The target is ribosomal RNA large subunit methyltransferase H, from Bacillota.

Target sequence: MIKIKFIVIGSLKEDYLVKMEKEYLKRLSKYASVNITEFKETPFEANKLTKETINKIVSLEDKKILEKINKEDVLILLDLKGKSLTSEEFSFKLNDYISNLRGDIVISIGGPLGVSEELRNRANLRLKLSDLTFTHQFTRILILEQLYRAFKIINHENYHY

Starting binder, a minibinder of 63 residues: SAEERIKVVEEWRKRAKEIPKGAEPETLVDFRSWMYDYAGEKLGNPDHEDIAEVLKELIEALK

Predicted complex (target, then binder):
């Protein structure tokens, strides 16, 4: 069974979101061993943000993510500057990664201030879920659904449609 | 079209009102999946931001 590692900055604050995440992990368990690693957000004051302080915070947060990624891992990075894919297109990319996999699949969500260029350069796929920024917490729910859909498509289950 | 998008969001909100307080997390996951499928059928590639907005509204209503 393949291993998928979610590496995220931040935590879920809403009880329904926590419960929804658990339900997605339950549904995913028949396709993959899925684990979630959370790192704390770096605190900041919005009125004190500069380009320089934003870059420092993002670099620090993304270094924690990079330290968890091995050379052979496939990194899928959620990125506002990434590619928008349909569920079918994403399932094709995912299946291709699985077929050639030598490490683990890593899915990463950076902090609220964005992602570093270093993390973008490491990514095997930079995935954009929307043209607009959502709350950071909802991003975890959205990608879990897309991952679940992708596995159902790959296995020709309930999505031969 | 903008008109079709508005109709999709209105249908999502209409159906969200039918979800009772205390709904199980499975119901919310299934509803979220349905929103995506419905928008896909009507609009093609649905906007995940619209989905997140309606789901947020539903969660607040269920508290």
């Amino acid at each position: 069974m393949i291993k998928i590692k979610f590496i995220v900055i931040g935590s879920l604050k809403e009880d329904y979101l926590v419960k929804m995440e658990k339900e997605y992990l339950k549904r995913l368990s028949k396709y993959a061993s899925v684990n979630i690693t959370e790192f704390k957000e770096t605190p900041f004051e919005a009125n004190k943000l500069t380009k320089e302080t934003i870059n420092k915070i993002v670099s620090l947060e993304d270094k924690k993510i990079l330290e968890k990624i091995n050379k052979e891992d496939v990194l899928i990075l959620l990125d506002l500057k990434g590619k928008s894919l349909t569920s079918e297109e994403f399932s094709f990319k995912l299946n291709d990664y699985i077929s050639n996999l030598r490490g683990d699949i890593v899915i990463s969500i950076g902090g609220p201030l964005g992602v570093s260029e270093e993390l973008r350069n490491r990514a095997n796929l930079r995935l954009k879920l929307s043209d607009l920024t959502f709350t950071h917490q909802f991003t975890r729910i959205l990608i879990l659904e897309q991952l679940y859909r992708a596995f159902k498509i790959i296995n020709h289950e309930n999505y031969h449609y | 079209s903008a008109e079709e998008r508005i109709k999709v969001v209105e249908e999502w909100r209409k159906r969200a009102k039918e979800i009772p307080k205390g709904a199980e997390p499975e119901t919310l996951v299934d509803f979220r999946s349905w929103m995506y499928d419905y928008a896909g059928e009507k609009l093609g590639n649905p906007d995940h931001e619209d989905i997140a907005e309606v789901l947020k509204e539903l969660i607040e209503a269920l508290k």

All structures and changes in binding described here are computed, not measured.

Consider E49R+L55I as the first step. Relative to the starting design, predicted affinity is sharply lowered. Both positions lie in the binder's third helix. E49 rests against the target's L132 and F134, whereas R49 forms a salt bridge with target D131. L55 touches target M20 and F138, but the β-branched I55 keeps only F138. Binder S33 also loses its hydrogen bond to target E145. The new charge pairing evidently cannot offset the losses, though neither substitution can be blamed alone.

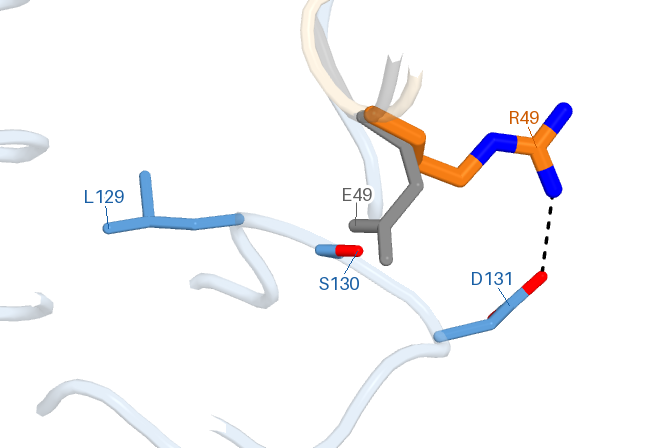
E49R beside target L129, S130 and D131, with the old binder overlaid on the new pose, the old side chain in gray, the new one in orange and target residues in blue. Each close-up shows one of several predicted models, with close polar atoms joined by dashes; a bond that most other predictions lack is treated as absent in the text.

All told, the L28D+L62M variant is predicted to bind far more weakly. In the starting design, L28 in the binder's second helix lies against target Y16 and M20, and L62 in the third helix also meets Y16. The variant has no reliable placement on the target, so its contacts are unknown. Putting a carboxylate on this nonpolar patch is a plausible cost, but L62M may contribute.

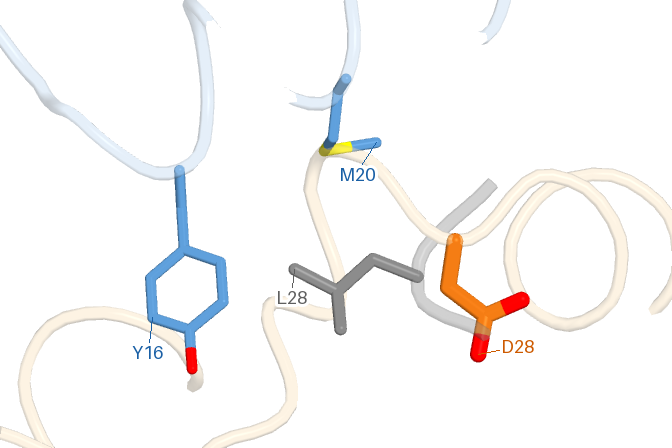
L28D near target Y16 and M20, with the variant overlaid on the earlier design's pose.

In silico, the affinity of D37E+E49R declines steeply. D37, in the binder's second helix, makes a salt bridge with target R149, while E49 sits against target L132 and F134. Glutamate keeps the charge at 37 but extends it by a methylene, which could spoil the geometry of the bridge. That remains a guess, since two residues change and the variant's binding mode is uncertain. The starting design is still the running best.

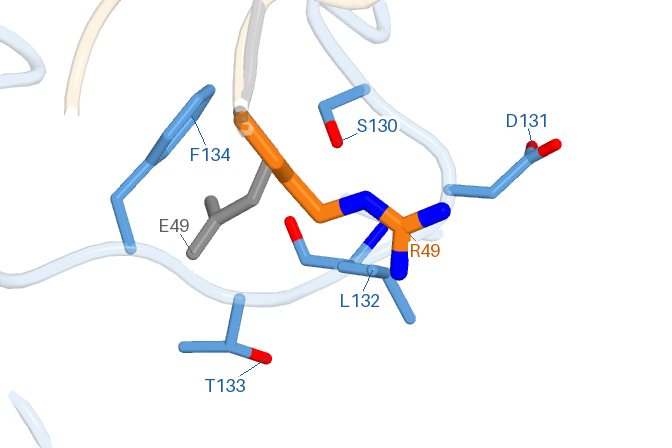
E49R along the target loop from S130 to F134, with the variant overlaid on the earlier design's pose.

R32A+Y36W, both in the binder's second helix, greatly strengthens predicted binding. R32 lies against target L142 and E145, whereas A32 only grazes Y24 and E145. Y36 hydrogen-bonds to target S87 and contacts Q146 and R149. W36 gives up that bond but spreads across L142, E145, Q146 and R149. Binder A23 gains a backbone hydrogen bond to target Y16, and binder H48 bonds to the backbone of target L129.

Removing a long, charged side chain may let the aromatic ring settle closer to L142, although this step cannot divide the credit. Both substitutions are carried forward as the new running best.

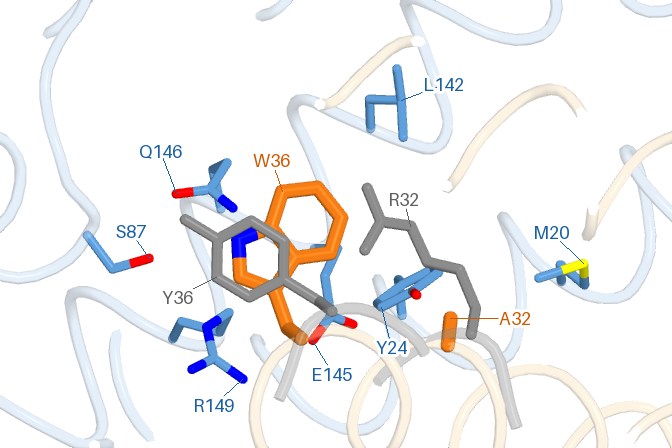
R32A and Y36W among target Y24, S87, L142, E145, Q146 and R149.

Carrying E26R+G40Y, the binder underperforms the running best in predicted binding. E26, in the second helix, touches target E23 despite their like charges. R26 keeps the contact and removes the repulsion, yet forms no salt bridge. Farther along that helix, G40 only brushes target Y161, and Y40 finds no lasting partner. Binder W36 loses target L142 and binder L55 loses F138, suggesting that disturbed packing outweighs any electrostatic benefit.

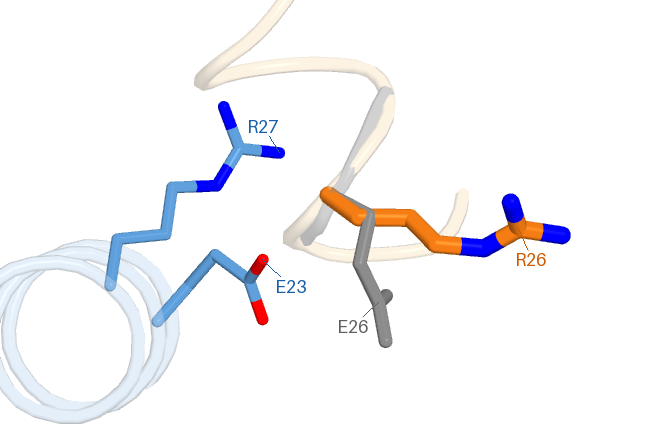
E26R next to target E23 and R27.

With D30W+E49D, the binder is expected to bind less readily. D30, in the second helix, forms a salt bridge with target R27, and W30 replaces it with no stable contact. In the running best, binder E49 hydrogen-bonds to target S130 and the backbone of D131, touches L132, and sits near the like charge of D131. D49 retains all of this. The lost bridge is therefore the likelier cause, though it is not tested separately.

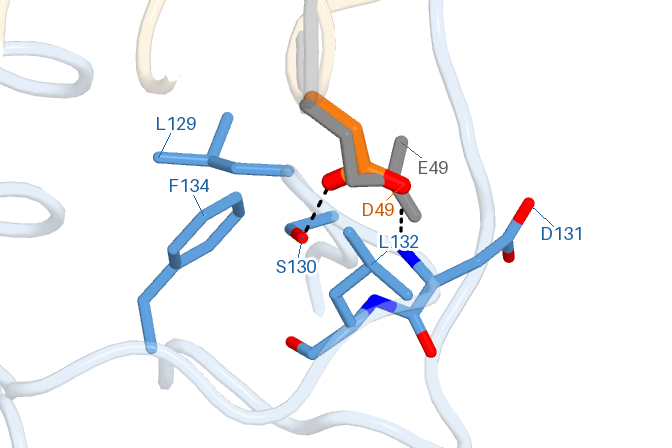
E49D beside target L129, S130, D131, L132 and F134.

Consider E49R on its own. Relative to the running best, predicted affinity is neither raised nor lowered to any clear degree. R49 keeps target L132 but gives up the hydrogen bonds to S130 and the D131 backbone, and binder W36 slips off target L142. Relief of the repulsion with D131 may balance these losses. This tolerance casts suspicion on L55I and D37E in the earlier pairs, with the caveat that those were made in the starting design. E49 stays.

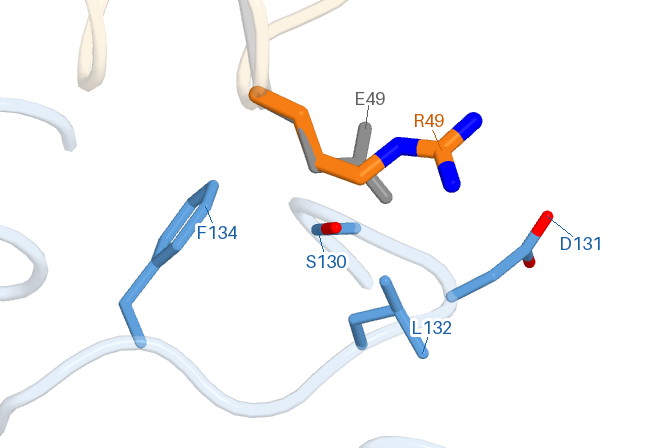
E49R beside target S130, D131, L132 and F134.

All told, the S33T variant is predicted to bind about as well as the running best. Serine at this position in the binder's second helix hydrogen-bonds to target E145, and threonine does the same. The hydroxyl appears to be the useful feature, with the added methyl accommodated but offering no evident gain. S33 is kept.

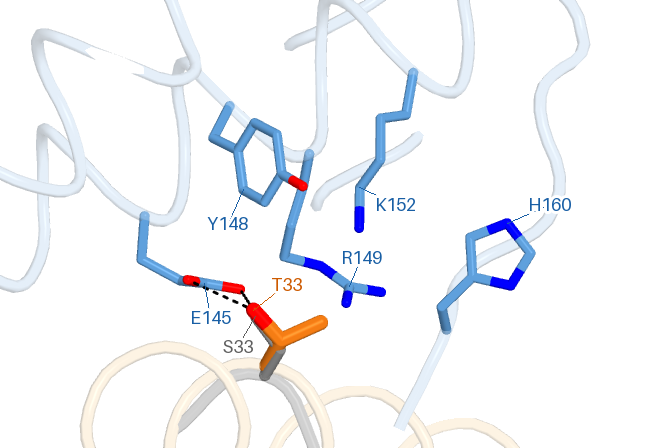
S33T with target E145, Y148, R149, K152 and H160.

In silico, the affinity of I59F declines relative to the running best. I59, in the binder's third helix, fits against target Y16, L17 and F138. F59 keeps L17 and F138 but trades Y16 for M20. The backbone hydrogen bond from binder A23 to Y16 disappears, as does the contact between binder L55 and F138. The rigid ring seems to displace neighboring interactions in a site that isoleucine already fills well.

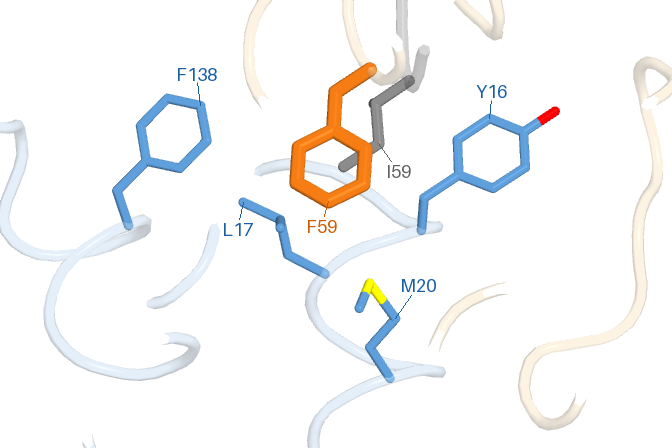
I59F among target Y16, L17, M20 and F138.

L28Y+H48W greatly weakens modelled binding. L28 contacts target Y16 and M20, but Y28 holds only M20. H48, in the binder's third helix, touches target L129 and hydrogen-bonds to its backbone. W48 loses the bond while reaching T86, L129 and Q146. Binder V29 and W36 come away from target M20 and L142, respectively. Despite some new contacts elsewhere, one or both larger rings probably keep the second helix from seating properly.

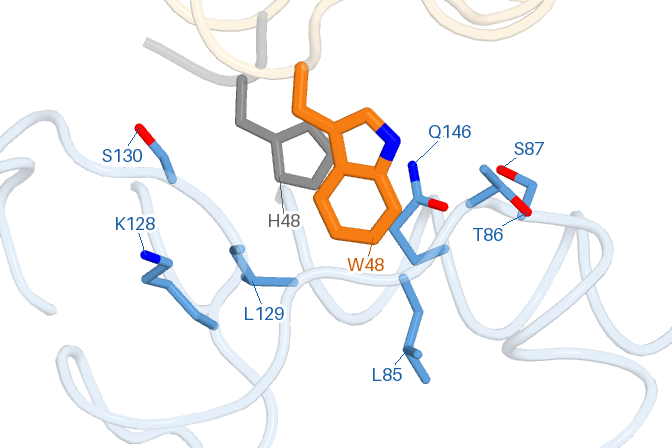
H48W near target T86, L129 and Q146.

Carrying V29L, the binder falls far short of the running best in predicted binding. V29, in the second helix, nestles among target M20, E23, Y24 and R27. With leucine, no dependable bound arrangement emerges. Because this is a lone substitution that preserves hydrophobicity, shape is the likely problem: the site seems to accept a compact valine but not a side chain that reaches one carbon farther.

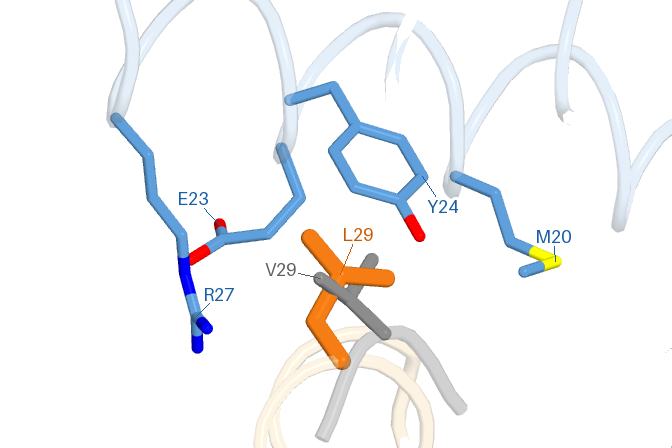
V29L among target M20, E23, Y24 and R27.

With A23M+P25F, the binder is expected to bind much less readily. A23, in the loop before the second helix, makes a backbone hydrogen bond to target Y16, while M23 has no persistent contact. P25 touches target K19, and F25 adds Y16. However, binder L55 loses target F138 and binder I59 loses L17. Proline often helps define the start of a helix, so a change in local backbone shape is plausible, though either substitution could be responsible.

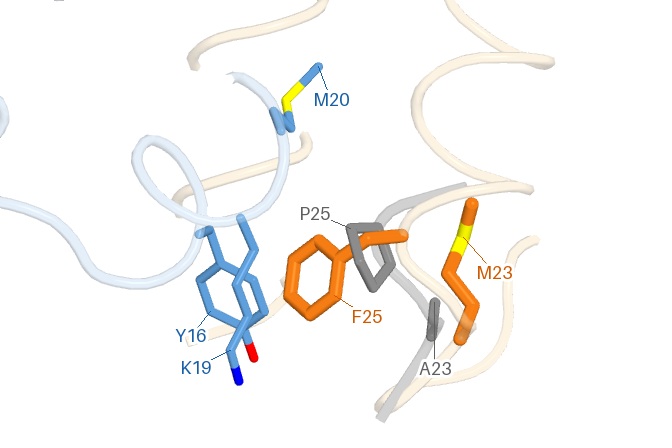
A23M and P25F near target Y16, K19 and M20.

Consider S33R+D37Q. Relative to the running best, computed affinity is sharply lowered. These binder positions give up the hydrogen bond to target E145 and the salt bridge to R149. R33 lies against target Y148 instead of pairing with E145, and the neutral Q37 meets Y161. Binder A23 and L28 also lose their hold on target Y16. Short, well-placed polar groups seem to suit this target helix better than longer ones that turn elsewhere.

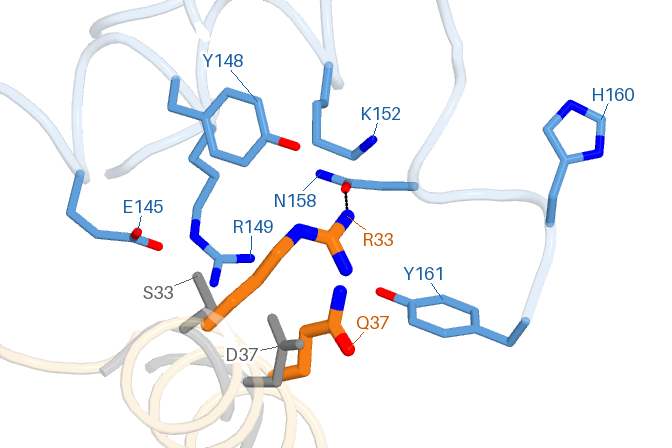
S33R and D37Q with target E145, Y148, R149 and Y161.

All told, the E26H+I59W variant is predicted to bind far more weakly. H26 keeps the contact with target E23 without the like charge. W59 touches only target Y16, abandoning L17 and F138. As with I59F, the bond from binder A23 to Y16 and the contact from binder L55 to F138 both vanish. The repeated pattern suggests that aromatic bulk fits poorly at 59, although E26H is not cleared.

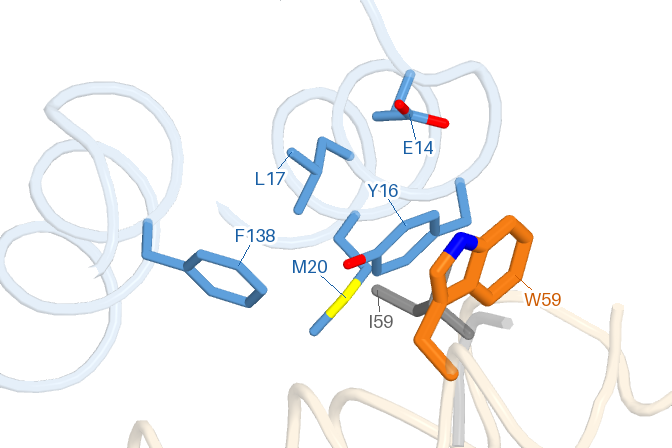
I59W among target E14, Y16, L17, M20 and F138.

In silico, the affinity of W36Y improves over the running best. Tyrosine covers the same target residues as tryptophan, L142, E145, Q146 and R149, and adds a hydrogen bond to Q146. Binder H48 exchanges its bond to the backbone of target L129 for contact with Q146. A smaller ring with a hydroxyl appears to suit this partly polar surface.

This variant becomes the running best. Because it restores the original Y36, only R32A separates it from the start, so the earlier gain does not require tryptophan.

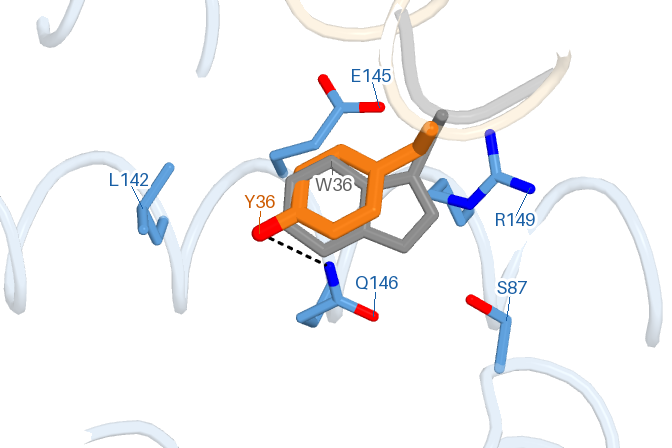
W36Y with target S87, L142, E145, Q146 and R149.

V29Y+K63R greatly weakens predicted binding. V29 occupies the site formed by target M20, E23, Y24 and R27, and the binder's terminal K63 makes a salt bridge with target E14. The variant cannot be placed with confidence, leaving its contacts unknown. Arginine preserves the positive charge, while tyrosine adds considerable bulk where even leucine fares poorly, so V29Y is the stronger suspect.

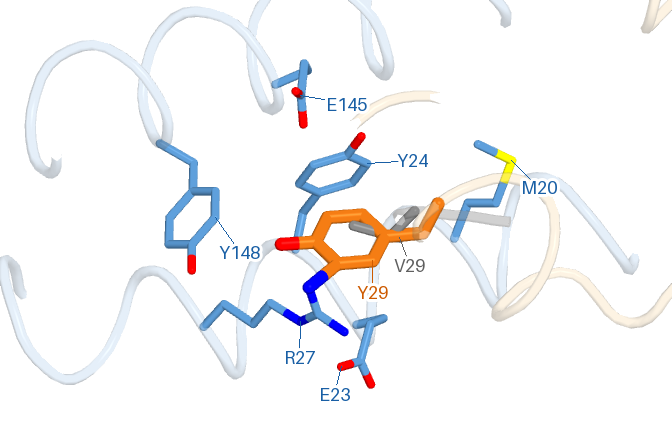
V29Y near target M20, E23, Y24 and R27.

Carrying S1G+I6K, the binder roughly matches the running best in predicted binding. Position 1 is at the binder's N-terminus and position 6 is in its first helix. Neither makes sustained contact with the target before or after substitution, which probably explains the indifference. Neither change is kept.

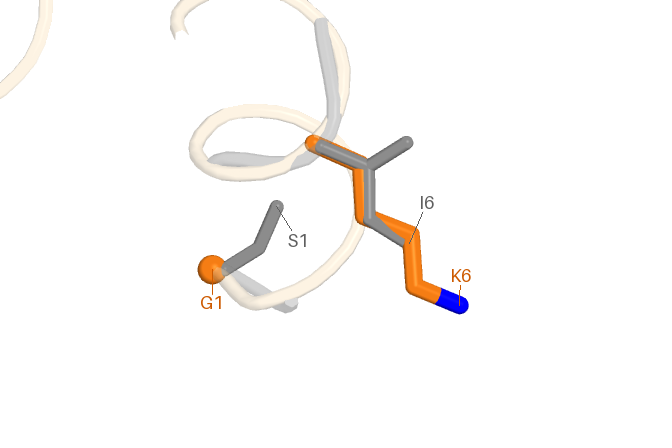
S1G and I6K, with no target residue close enough to be drawn.

With A52D, the binder is expected to bind less readily. A52, in the third helix, sits against target F138, and D52 still does, so the contacts alone do not explain the decline. A likely reason is the cost of stripping water from a carboxylate next to a phenyl ring that offers no compensating charge. Aspartate is also less favorable than alanine within a helix.

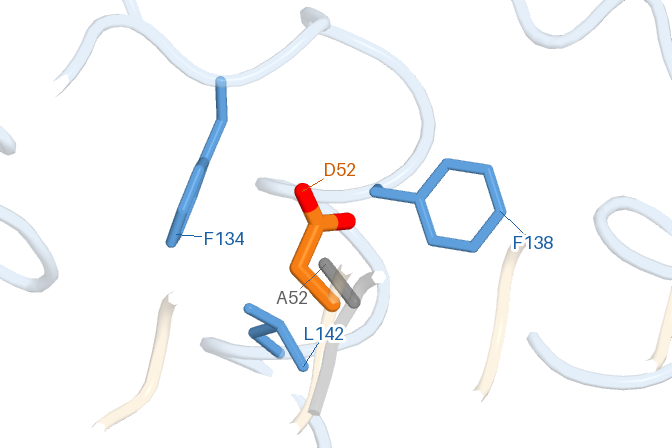
A52D beside target F134, F138 and L142.

Consider V29Y+G40A. Relative to the running best, predicted affinity is sharply lowered. Binder G40 has no regular target contact to lose, whereas V29 is enclosed by target M20, E23, Y24 and R27. Again the variant has no trustworthy bound position. G40A is not tested alone, but every enlargement of V29 has ended this way, supporting the inference that space there is tight.

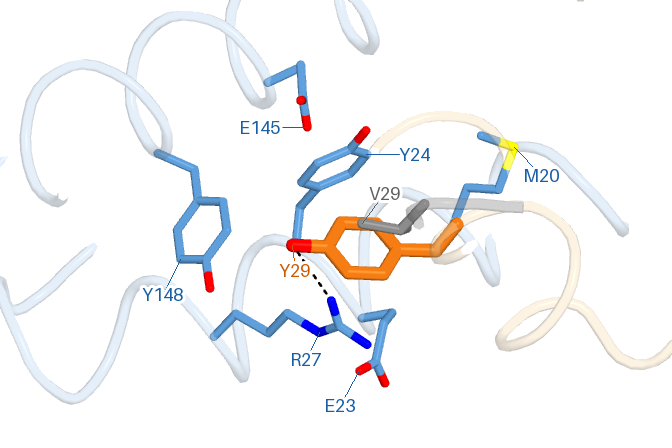
V29Y with target M20, E23, Y24, R27, E145 and Y148.

The best design overall is the one reached at the W36Y step, and its only net substitution is R32A. It is predicted to bind far more strongly than the start, with a confidently modelled interface. The gain can thus be assigned to R32A, perhaps because the smaller side chain makes room for Y36 to reach target L142 and E145.

Final binder sequence: SAEERIKVVEEWRKRAKEIPKGAEPETLVDFASWMYDYAGEKLGNPDHEDIAEVLKELIEALK

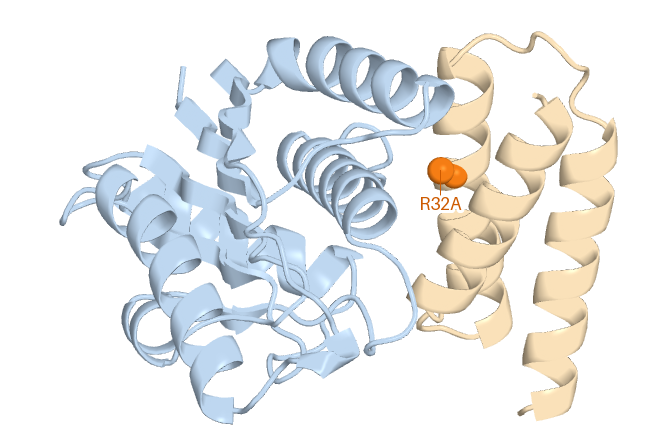
The whole final complex, with the target in pale blue, the binder in pale orange and the side chain that differs from the start, R32A, as orange spheres.

Against this target, the predictions favor a close fit of the binder's second and third helices, built on modest nonpolar side chains. Binder L28, L55, I59 and L62 cover the patch formed by target Y16, L17, M20 and F138, with A52 also against F138. V29 fills the tight site by target M20 and Y24. Position 32 does better as alanine than as arginine, and alongside it tyrosine is preferred to tryptophan at 36, where it both covers the target helix and hydrogen-bonds to Q146.

Around this core, the favored design keeps a small hydroxyl residue at 33 for target E145, aspartates at 30 and 37 for target R27 and R149, and K63 for target E14. H48 lies against target L129 and Q146. The support for these charged and histidine positions comes from modelled contacts and paired substitutions, so it is less direct. Positions 1, 6 and 49 appear tolerant.

The predictions most clearly disfavor larger residues at 29, aromatic rings at 59 and a negative charge at 52. Paired substitutions also argue for caution about charge or bulk at 28, reshaping the region from 23 to 25, and giving up the polar contacts of the second helix. Added bulk often makes a new contact while displacing existing ones, and the main predicted gain here comes from making a side chain smaller.